A tyrosine on a loop stands at the rim of a hydrophobic pocket in our target, a bacterial peptidyl-prolyl cis-trans isomerase. The starting design, a helical minibinder of 94 residues, gathers side chains around its ring. All structures and binding outcomes here are computational estimates from predicted interfaces, and none has been measured.

The target sequence: MPLSESDQPYIKTASGLEYRSLEEGQGEKPEASSTVTVHYMGCFEDGEQFDSSYDRDEPTTFPLSGVIPGWTEGLQLMSSGSKYQFRIPYDLGYGEAGYSGVIPPKATLYFEIELISFK

The starting binder: SEEEREMREIARLSDIEAAFARLLLKEHPEELNEEMLRWIEEIERLYNEFKATDEPDRRRELHRKMQELFIALGRKIPFYIFWMLKKEVDKMFQ

The two are predicted to dock like this:
Amino acid sequence: MPLSESDQPYIKTASGLEYRSLEEGQGEKPEASSTVTVHYMGCFEDGEQFDSSYDRDEPTTFPLSGVIPGWTEGLQLMSSGSKYQFRIPYDLGYGEAGYSGVIPPKATLYFEIELISFK
Amino acid sequence: SEEEREMREIARLSDIEAAFARLLLKEHPEELNEEMLRWIEEIERLYNEFKATDEPDRRRELHRKMQELFIALGRKIPFYIFWMLKKEVDKMFQ
């Protein structure tokens, strides 16, 4: 599933993370120590998808402390029910080296994330 | 030399790829289908050949094959599991 199209510009945070909201939820937002339940799709700049929970037809639950820095920061911007898109610079992802070809060197990572719940 | 740096990097990457594949098999067998199991087995076989030779051209070819399988494997597992395994493997080679 490709990223949803949007006319909205990305907003850049102090870290260099870029985000834009497709849908806004309500209420509290997760903290760095939270465990989140999401649907997501991730792709590289050329549009190649590297993973999608939608293809598995099941949300994924994981601690924000166990993910790449761009996710840890990005999810904290979202309330439950939000759907955001992120453009994650490599400093907040897999860095200059990437990871043995699975993640290319200096890879920019694009995500579309739907925050279902957190605790 | 440049070739010596290249050979050290190829050895480092081969060590990482083999360790990752072993750890994936051990810790997350539920993520593996028959095709992925064959890829893990082939990575191990290629790694054993890699360790048995010092010939640069042979090492380049063996690593190229290992990396193709590693990339295929990495694309098949959930991203968060990939990241967690990557962190575990990185600790092994600090």

That tyrosine is the target's Tyr99, and the binder meets it with Ile16, Phe20, Phe70, Phe82 and Lys86. Nearby, binder Phe79 reaches from the start of helix 4 into the pocket. Each step below changes the parent, meaning the best design so far, and is judged against it.

What does Phe82Tyr do to a binder ring nestled among target Tyr94, Tyr99 and Val102? The predicted effect is strongly negative, and no reliable bound arrangement emerges. The added hydroxyl may lack room, or a hydrogen-bond partner to repay its burial.

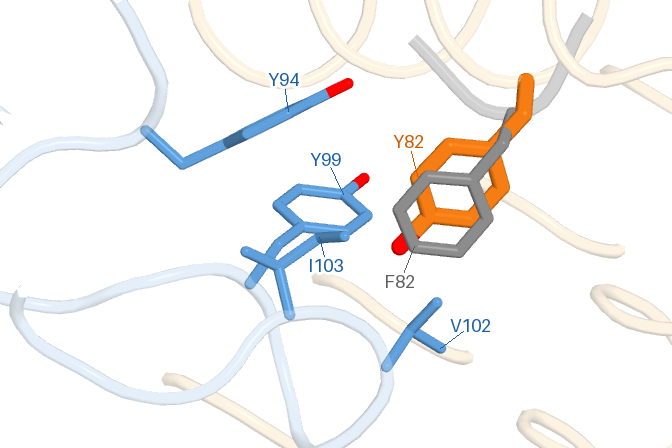
Phe82Tyr, with the old side chain in gray, the new in orange, and target Tyr94, Tyr99, Val102 and Ile103 in blue. Throughout, dashed lines are the polar contacts of just the one model drawn; the text goes by what most predictions agree on, which may be fewer bonds.

How does Arg75Lys fare? The binder's arginine lies against target Phe44, Phe50 and Val102, forms a salt bridge with Glu48 and hydrogen-bonds to the Val102 backbone. The predicted effect is negative. Lysine finds no lasting contact, which suggests that charge alone cannot replace arginine's reach and flat, hydrogen-bonding tip.

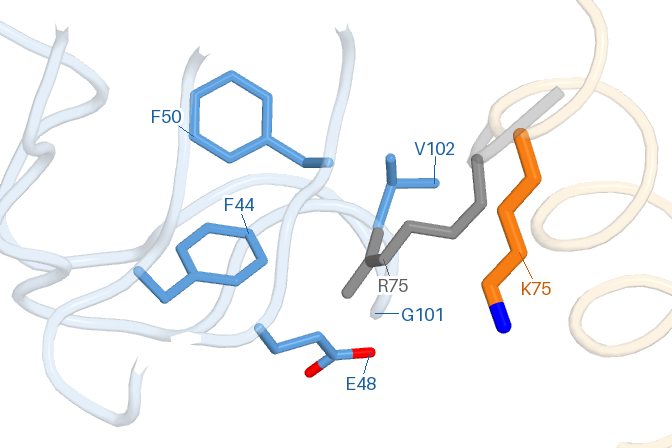
Arg75Lys beside target Phe44, Glu48, Phe50 and Val102.

What about Phe70Ile, where a ring on binder helix 3 covers target Tyr99, Ser100 and Val102? This has a large negative predicted effect. The binder cannot be placed with confidence, perhaps because a shorter, branched side chain fails to span this loop.

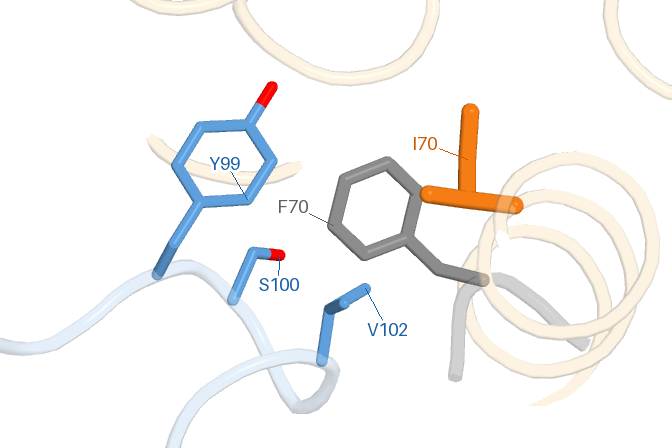
Phe70Ile facing target Tyr99, Ser100 and Val102.

What happens with Phe70Tyr + Phe79Gln? This alters the same loop-facing ring along with the one touching target Phe50, Asp51, Ile68, Tyr94 and Phe111. The prediction is sharply negative, with no dependable pose. A polar amide probably suits the oily pocket poorly, though either change could be responsible.

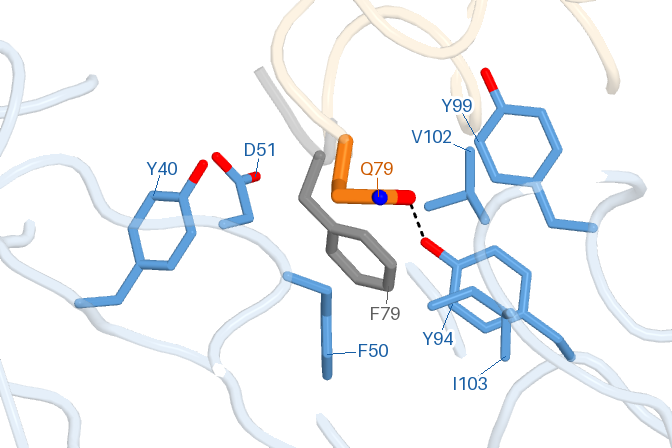
Phe79Gln with target Tyr40, Phe50, Asp51 and Tyr94.

Where does Arg75Ala + Phe79Val lead, replacing the binder's salt-bridging arginine and its pocket ring? The predicted effect is negative. Ala75 loses hold of the target, while Val79 keeps the backbone hydrogen bond to target Asp51 but rests only against Tyr40 and Asp51. New contacts from binder Trp83 and Lys87 apparently cannot make up for the lost packing.

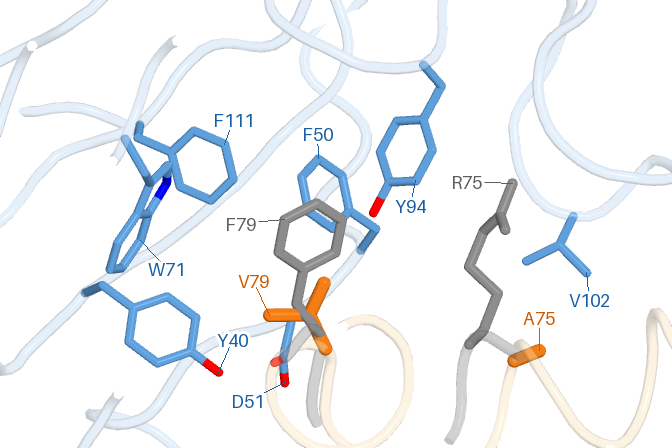
Arg75Ala + Phe79Val with target Tyr40, Phe50, Asp51 and Val102.

What comes of Phe20Ile + Pro78Thr? Binder Phe20, on helix 1, touches target Tyr99, and binder Pro78, in the loop before helix 4, leans on target Arg56. The pair is negative in the prediction. Ile20 still reaches Tyr99, but binder Phe70 no longer does, and Thr78 only grazes the target. Looser packing at either site could explain it.

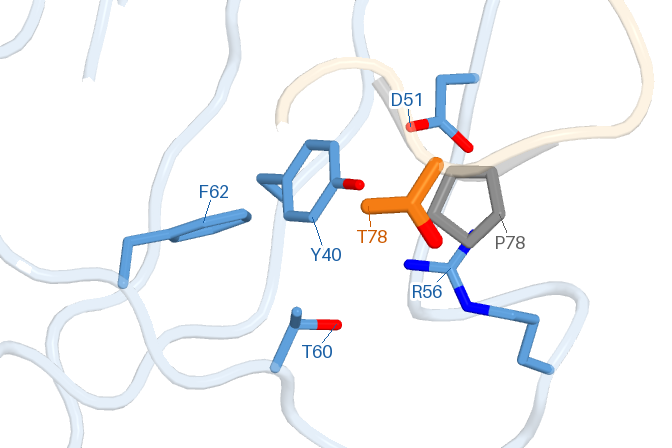
Pro78Thr near target Asp51, Arg56 and Thr60.

How about Tyr80Pro, in the first turn of binder helix 4, where tyrosine rests on target Thr60 and Phe62? The predicted effect is positive, and this design replaces the starting one as parent. Proline keeps those partners and adds target Tyr40 and Trp71. Binder Phe79 now touches both as well, and its backbone hydrogen-bonds to Tyr40. Proline is often comfortable at the start of a helix, and its compact ring may let this one sit deeper.

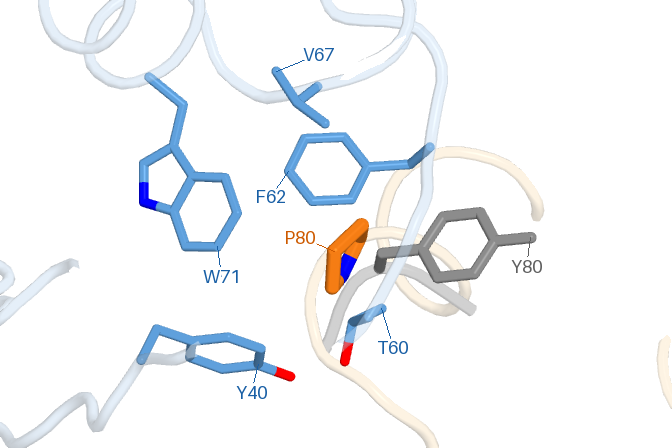
Tyr80Pro among target Tyr40, Thr60, Phe62 and Trp71.

What does Phe20Tyr + Trp83Lys bring? In this parent, Phe20 meets target Tyr99, while Trp83 covers target Val67, Ile68 and Tyr94 and hydrogen-bonds to the Val67 backbone. A strongly negative predicted effect follows, and the binder's placement becomes uncertain. Burying a charge against hydrophobic residues is a plausible cost, but the new hydroxyl at position 20 may also contribute.

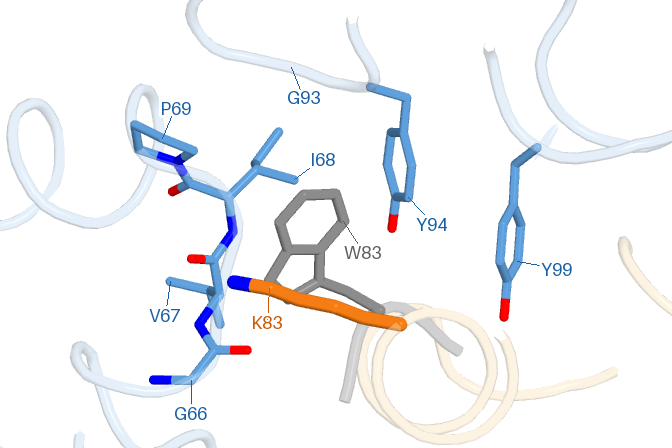
Trp83Lys beside target Val67, Ile68 and Tyr94.

And Pro78Trp, at the binder's loop contact with target Arg56? Here the predicted effect is negative. Tryptophan still touches Arg56 and adds target Thr60, so the contacts do not explain the result. Proline may help by holding the loop in shape, which would also fit the earlier threonine variant.

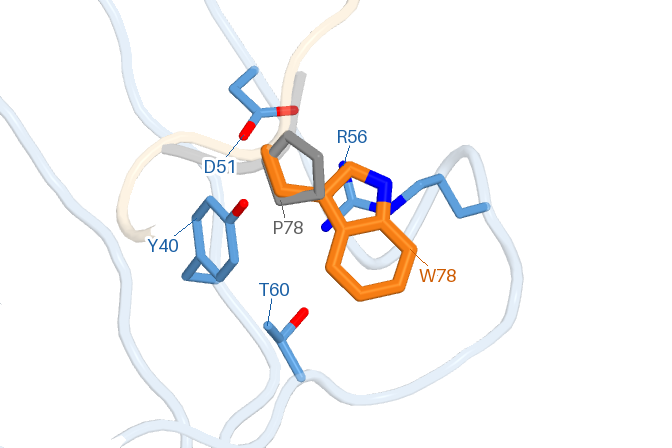
Pro78Trp with target Tyr40, Asp51, Arg56 and Thr60.

What follows from Gln67Leu + Lys86Asp? Binder Gln67 hydrogen-bonds to the backbone of target Ser100, and Lys86 lies along target Tyr94 and Tyr99. The prediction turns heavily negative, leaving no trustworthy pose. Leucine's side chain cannot make that bond, and aspartate puts a short, charged group beside aromatic rings, so both are suspects.

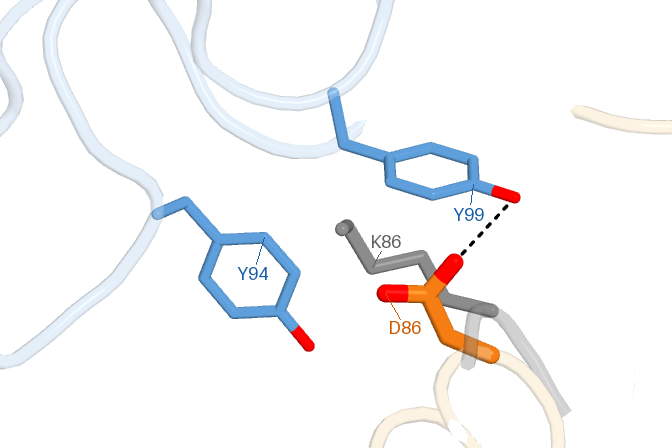
Lys86Asp next to target Tyr94 and Tyr99.

How does the parent respond to Asn33Asp + Trp83Met? Asn33 sits in a binder loop with no regular target contact, while Trp83 lies over target Val67, Ile68 and Tyr94. The predicted effect is positive, and both changes are carried forward. Met83 keeps Val67 and Ile68 and reaches target Trp71. Binder Phe82 gains target Ile103, binder Met84 gains target Phe62, and Arg75 bonds to the target's Gly101 backbone, although Gln67 and Phe79 give up some contacts. Flexible methionine may let its neighbours settle, but its effect is not separated from that of Asp33.

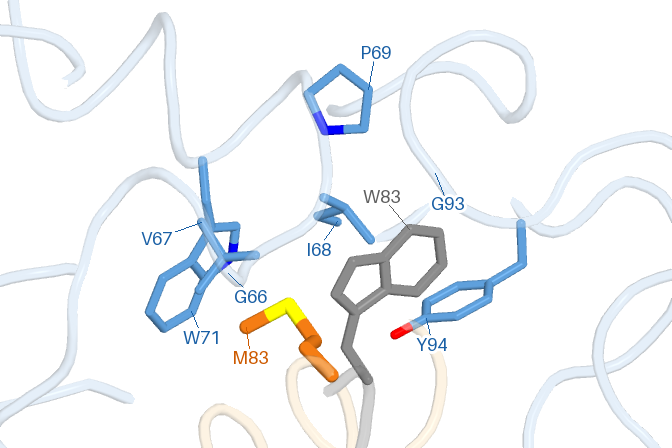
Trp83Met among target Val67, Ile68, Trp71 and Tyr94.

What about Arg75Val + Phe79Leu? Binder Arg75 now engages target Phe44, Glu48, Gly101 and Val102, and Phe79 sits among the rings of target Tyr40, Phe50, Trp71, Tyr94 and Phe111. The predicted effect is large and negative. Val75 makes no stable contact, and Leu79 retains its backbone hydrogen bonds but loses Phe50, Trp71 and Tyr94. Both replacements seem too short to do the same work.

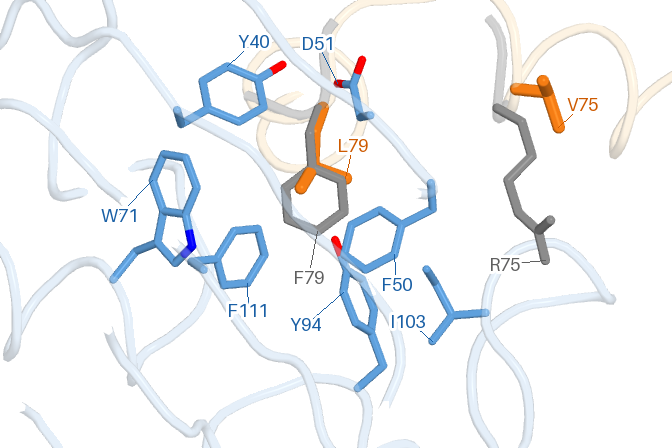
Arg75Val + Phe79Leu with target Tyr40, Phe50, Trp71, Tyr94 and Phe111.

What does Phe70His + Met83Glu do, given that Phe70 covers the target's Tyr99 loop and Met83 touches target Val67, Ile68 and Trp71? It comes out strongly negative in the prediction. His70 hydrogen-bonds to target Tyr99 and Glu83 to target Tyr94, but the packing at position 70 disappears, and binder Ile16 and Arg75 lose contacts. The new bonds probably fail to repay the cost of taking polar groups out of water.

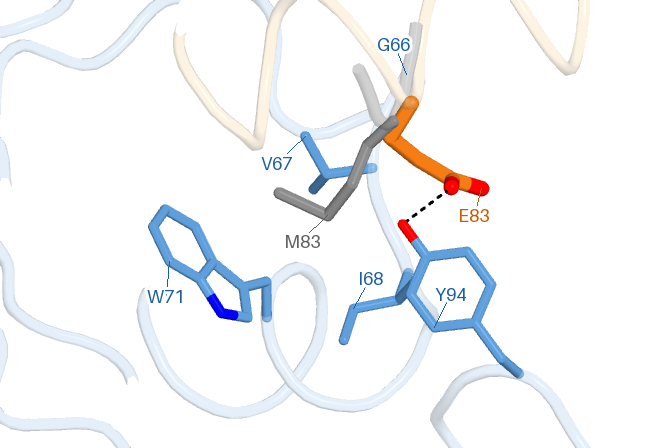
Met83Glu against target Val67, Ile68, Trp71 and Tyr94.

How does Phe82Trp play out in the space between target Tyr94, Tyr99, Val102 and Ile103? Its predicted effect is steeply negative. Tryptophan keeps the same partners, yet binder Phe20 loses target Tyr99, and Arg75 loses target Phe44 and Gly101. Together with the tyrosine variant, this suggests a space with little room beyond phenylalanine.

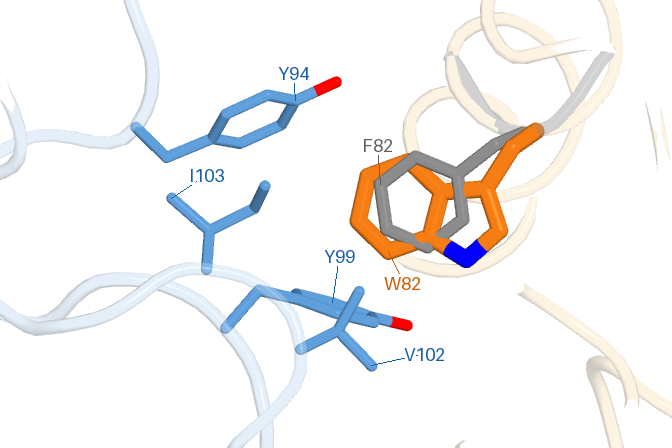
Phe82Trp among target Tyr94, Tyr99, Val102 and Ile103.

What of Glu49Gln, on binder helix 2, where glutamate has no consistent target partner? The predicted effect is essentially neutral, and the parent stays. Glutamine also remains clear of the target, which likely explains the indifference.

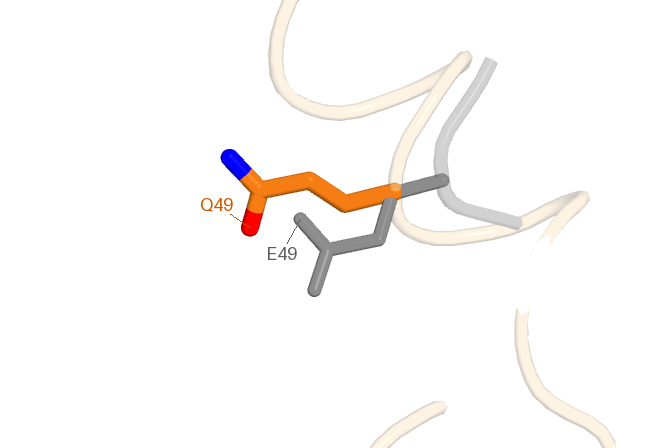
Glu49Gln, with no target residue close enough to draw.

Where does Lys86Gly + Phe93Leu take the design? Both lie on binder helix 4, with Lys86 against target Tyr94 and Tyr99 and Phe93 off the interface. The predicted effect is strongly positive, making this the new parent. The Gly86 backbone hydrogen-bonds to Tyr99, as does binder Asp90, and binder Leu13 now touches target Ser100. Removing the lysine side chain may let the tyrosine approach the helix, although a contribution from Leu93 cannot be excluded.

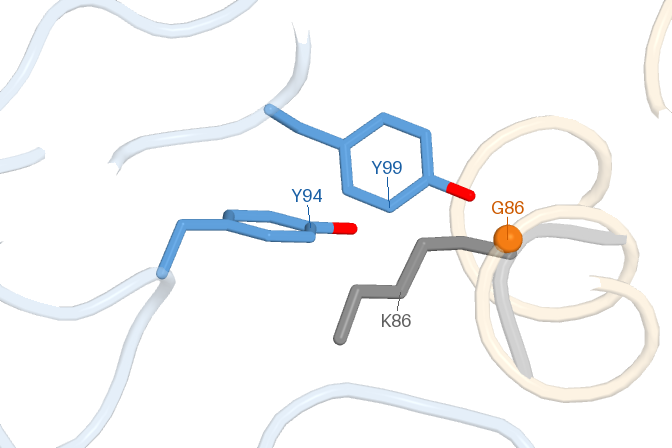
Lys86Gly beside target Tyr94 and Tyr99.

What happens with Leu13Gly + Ile77Arg? Leu13, on binder helix 1, contacts target Ser100, and Ile77, in a binder loop, just brushes target Asp51. The predicted effect is strongly negative, and no convincing complex forms. Glycine might loosen the helix, or arginine might disturb the loop leading into the pocket, but these light contacts do not settle the matter.

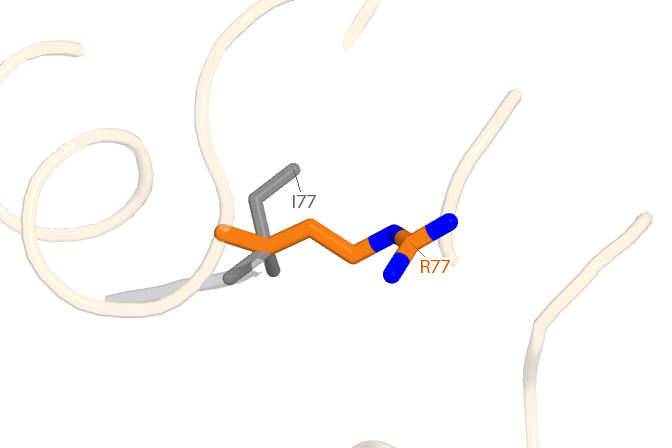
Ile77Arg laid onto the parent's pose, with no target residue close enough to draw.

The best design overall carries Asn33Asp + Tyr80Pro + Trp83Met + Lys86Gly + Phe93Leu. Its predicted binding is far better than that of the start, and its interface is modelled with confidence.

Its sequence: SEEEREMREIARLSDIEAAFARLLLKEHPEELDEEMLRWIEEIERLYNEFKATDEPDRRRELHRKMQELFIALGRKIPFPIFMMLGKEVDKMLQ

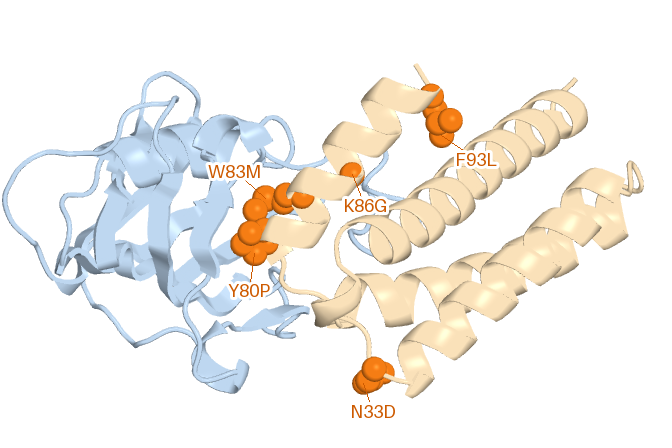
The final complex, with the target in pale blue, the binder in pale orange and side chains that differ from the start as orange spheres.

For this target, the predictions favor a binder that seats the start of a helix in the aromatic pocket. Phe79 fills it while making backbone hydrogen bonds to target Tyr40 and Asp51, flanked by compact prolines at 78 and 80. The target's Tyr99 loop is best served by phenylalanines at binder positions 70 and 82, with Arg75 linking that loop's backbone to target Glu48. On the less direct evidence of paired changes, the predictions also favor flexible, hydrophobic methionine at 83 and glycine at 86, with binder Asp90 bonding to Tyr99.

They argue against enlarging Phe82, shortening Arg75, trading the Phe70 ring for a branched chain or putting a bulky residue in place of Pro78. Paired changes further caution against smaller or polar residues at binder position 79, charge at 83 and aspartate at 86.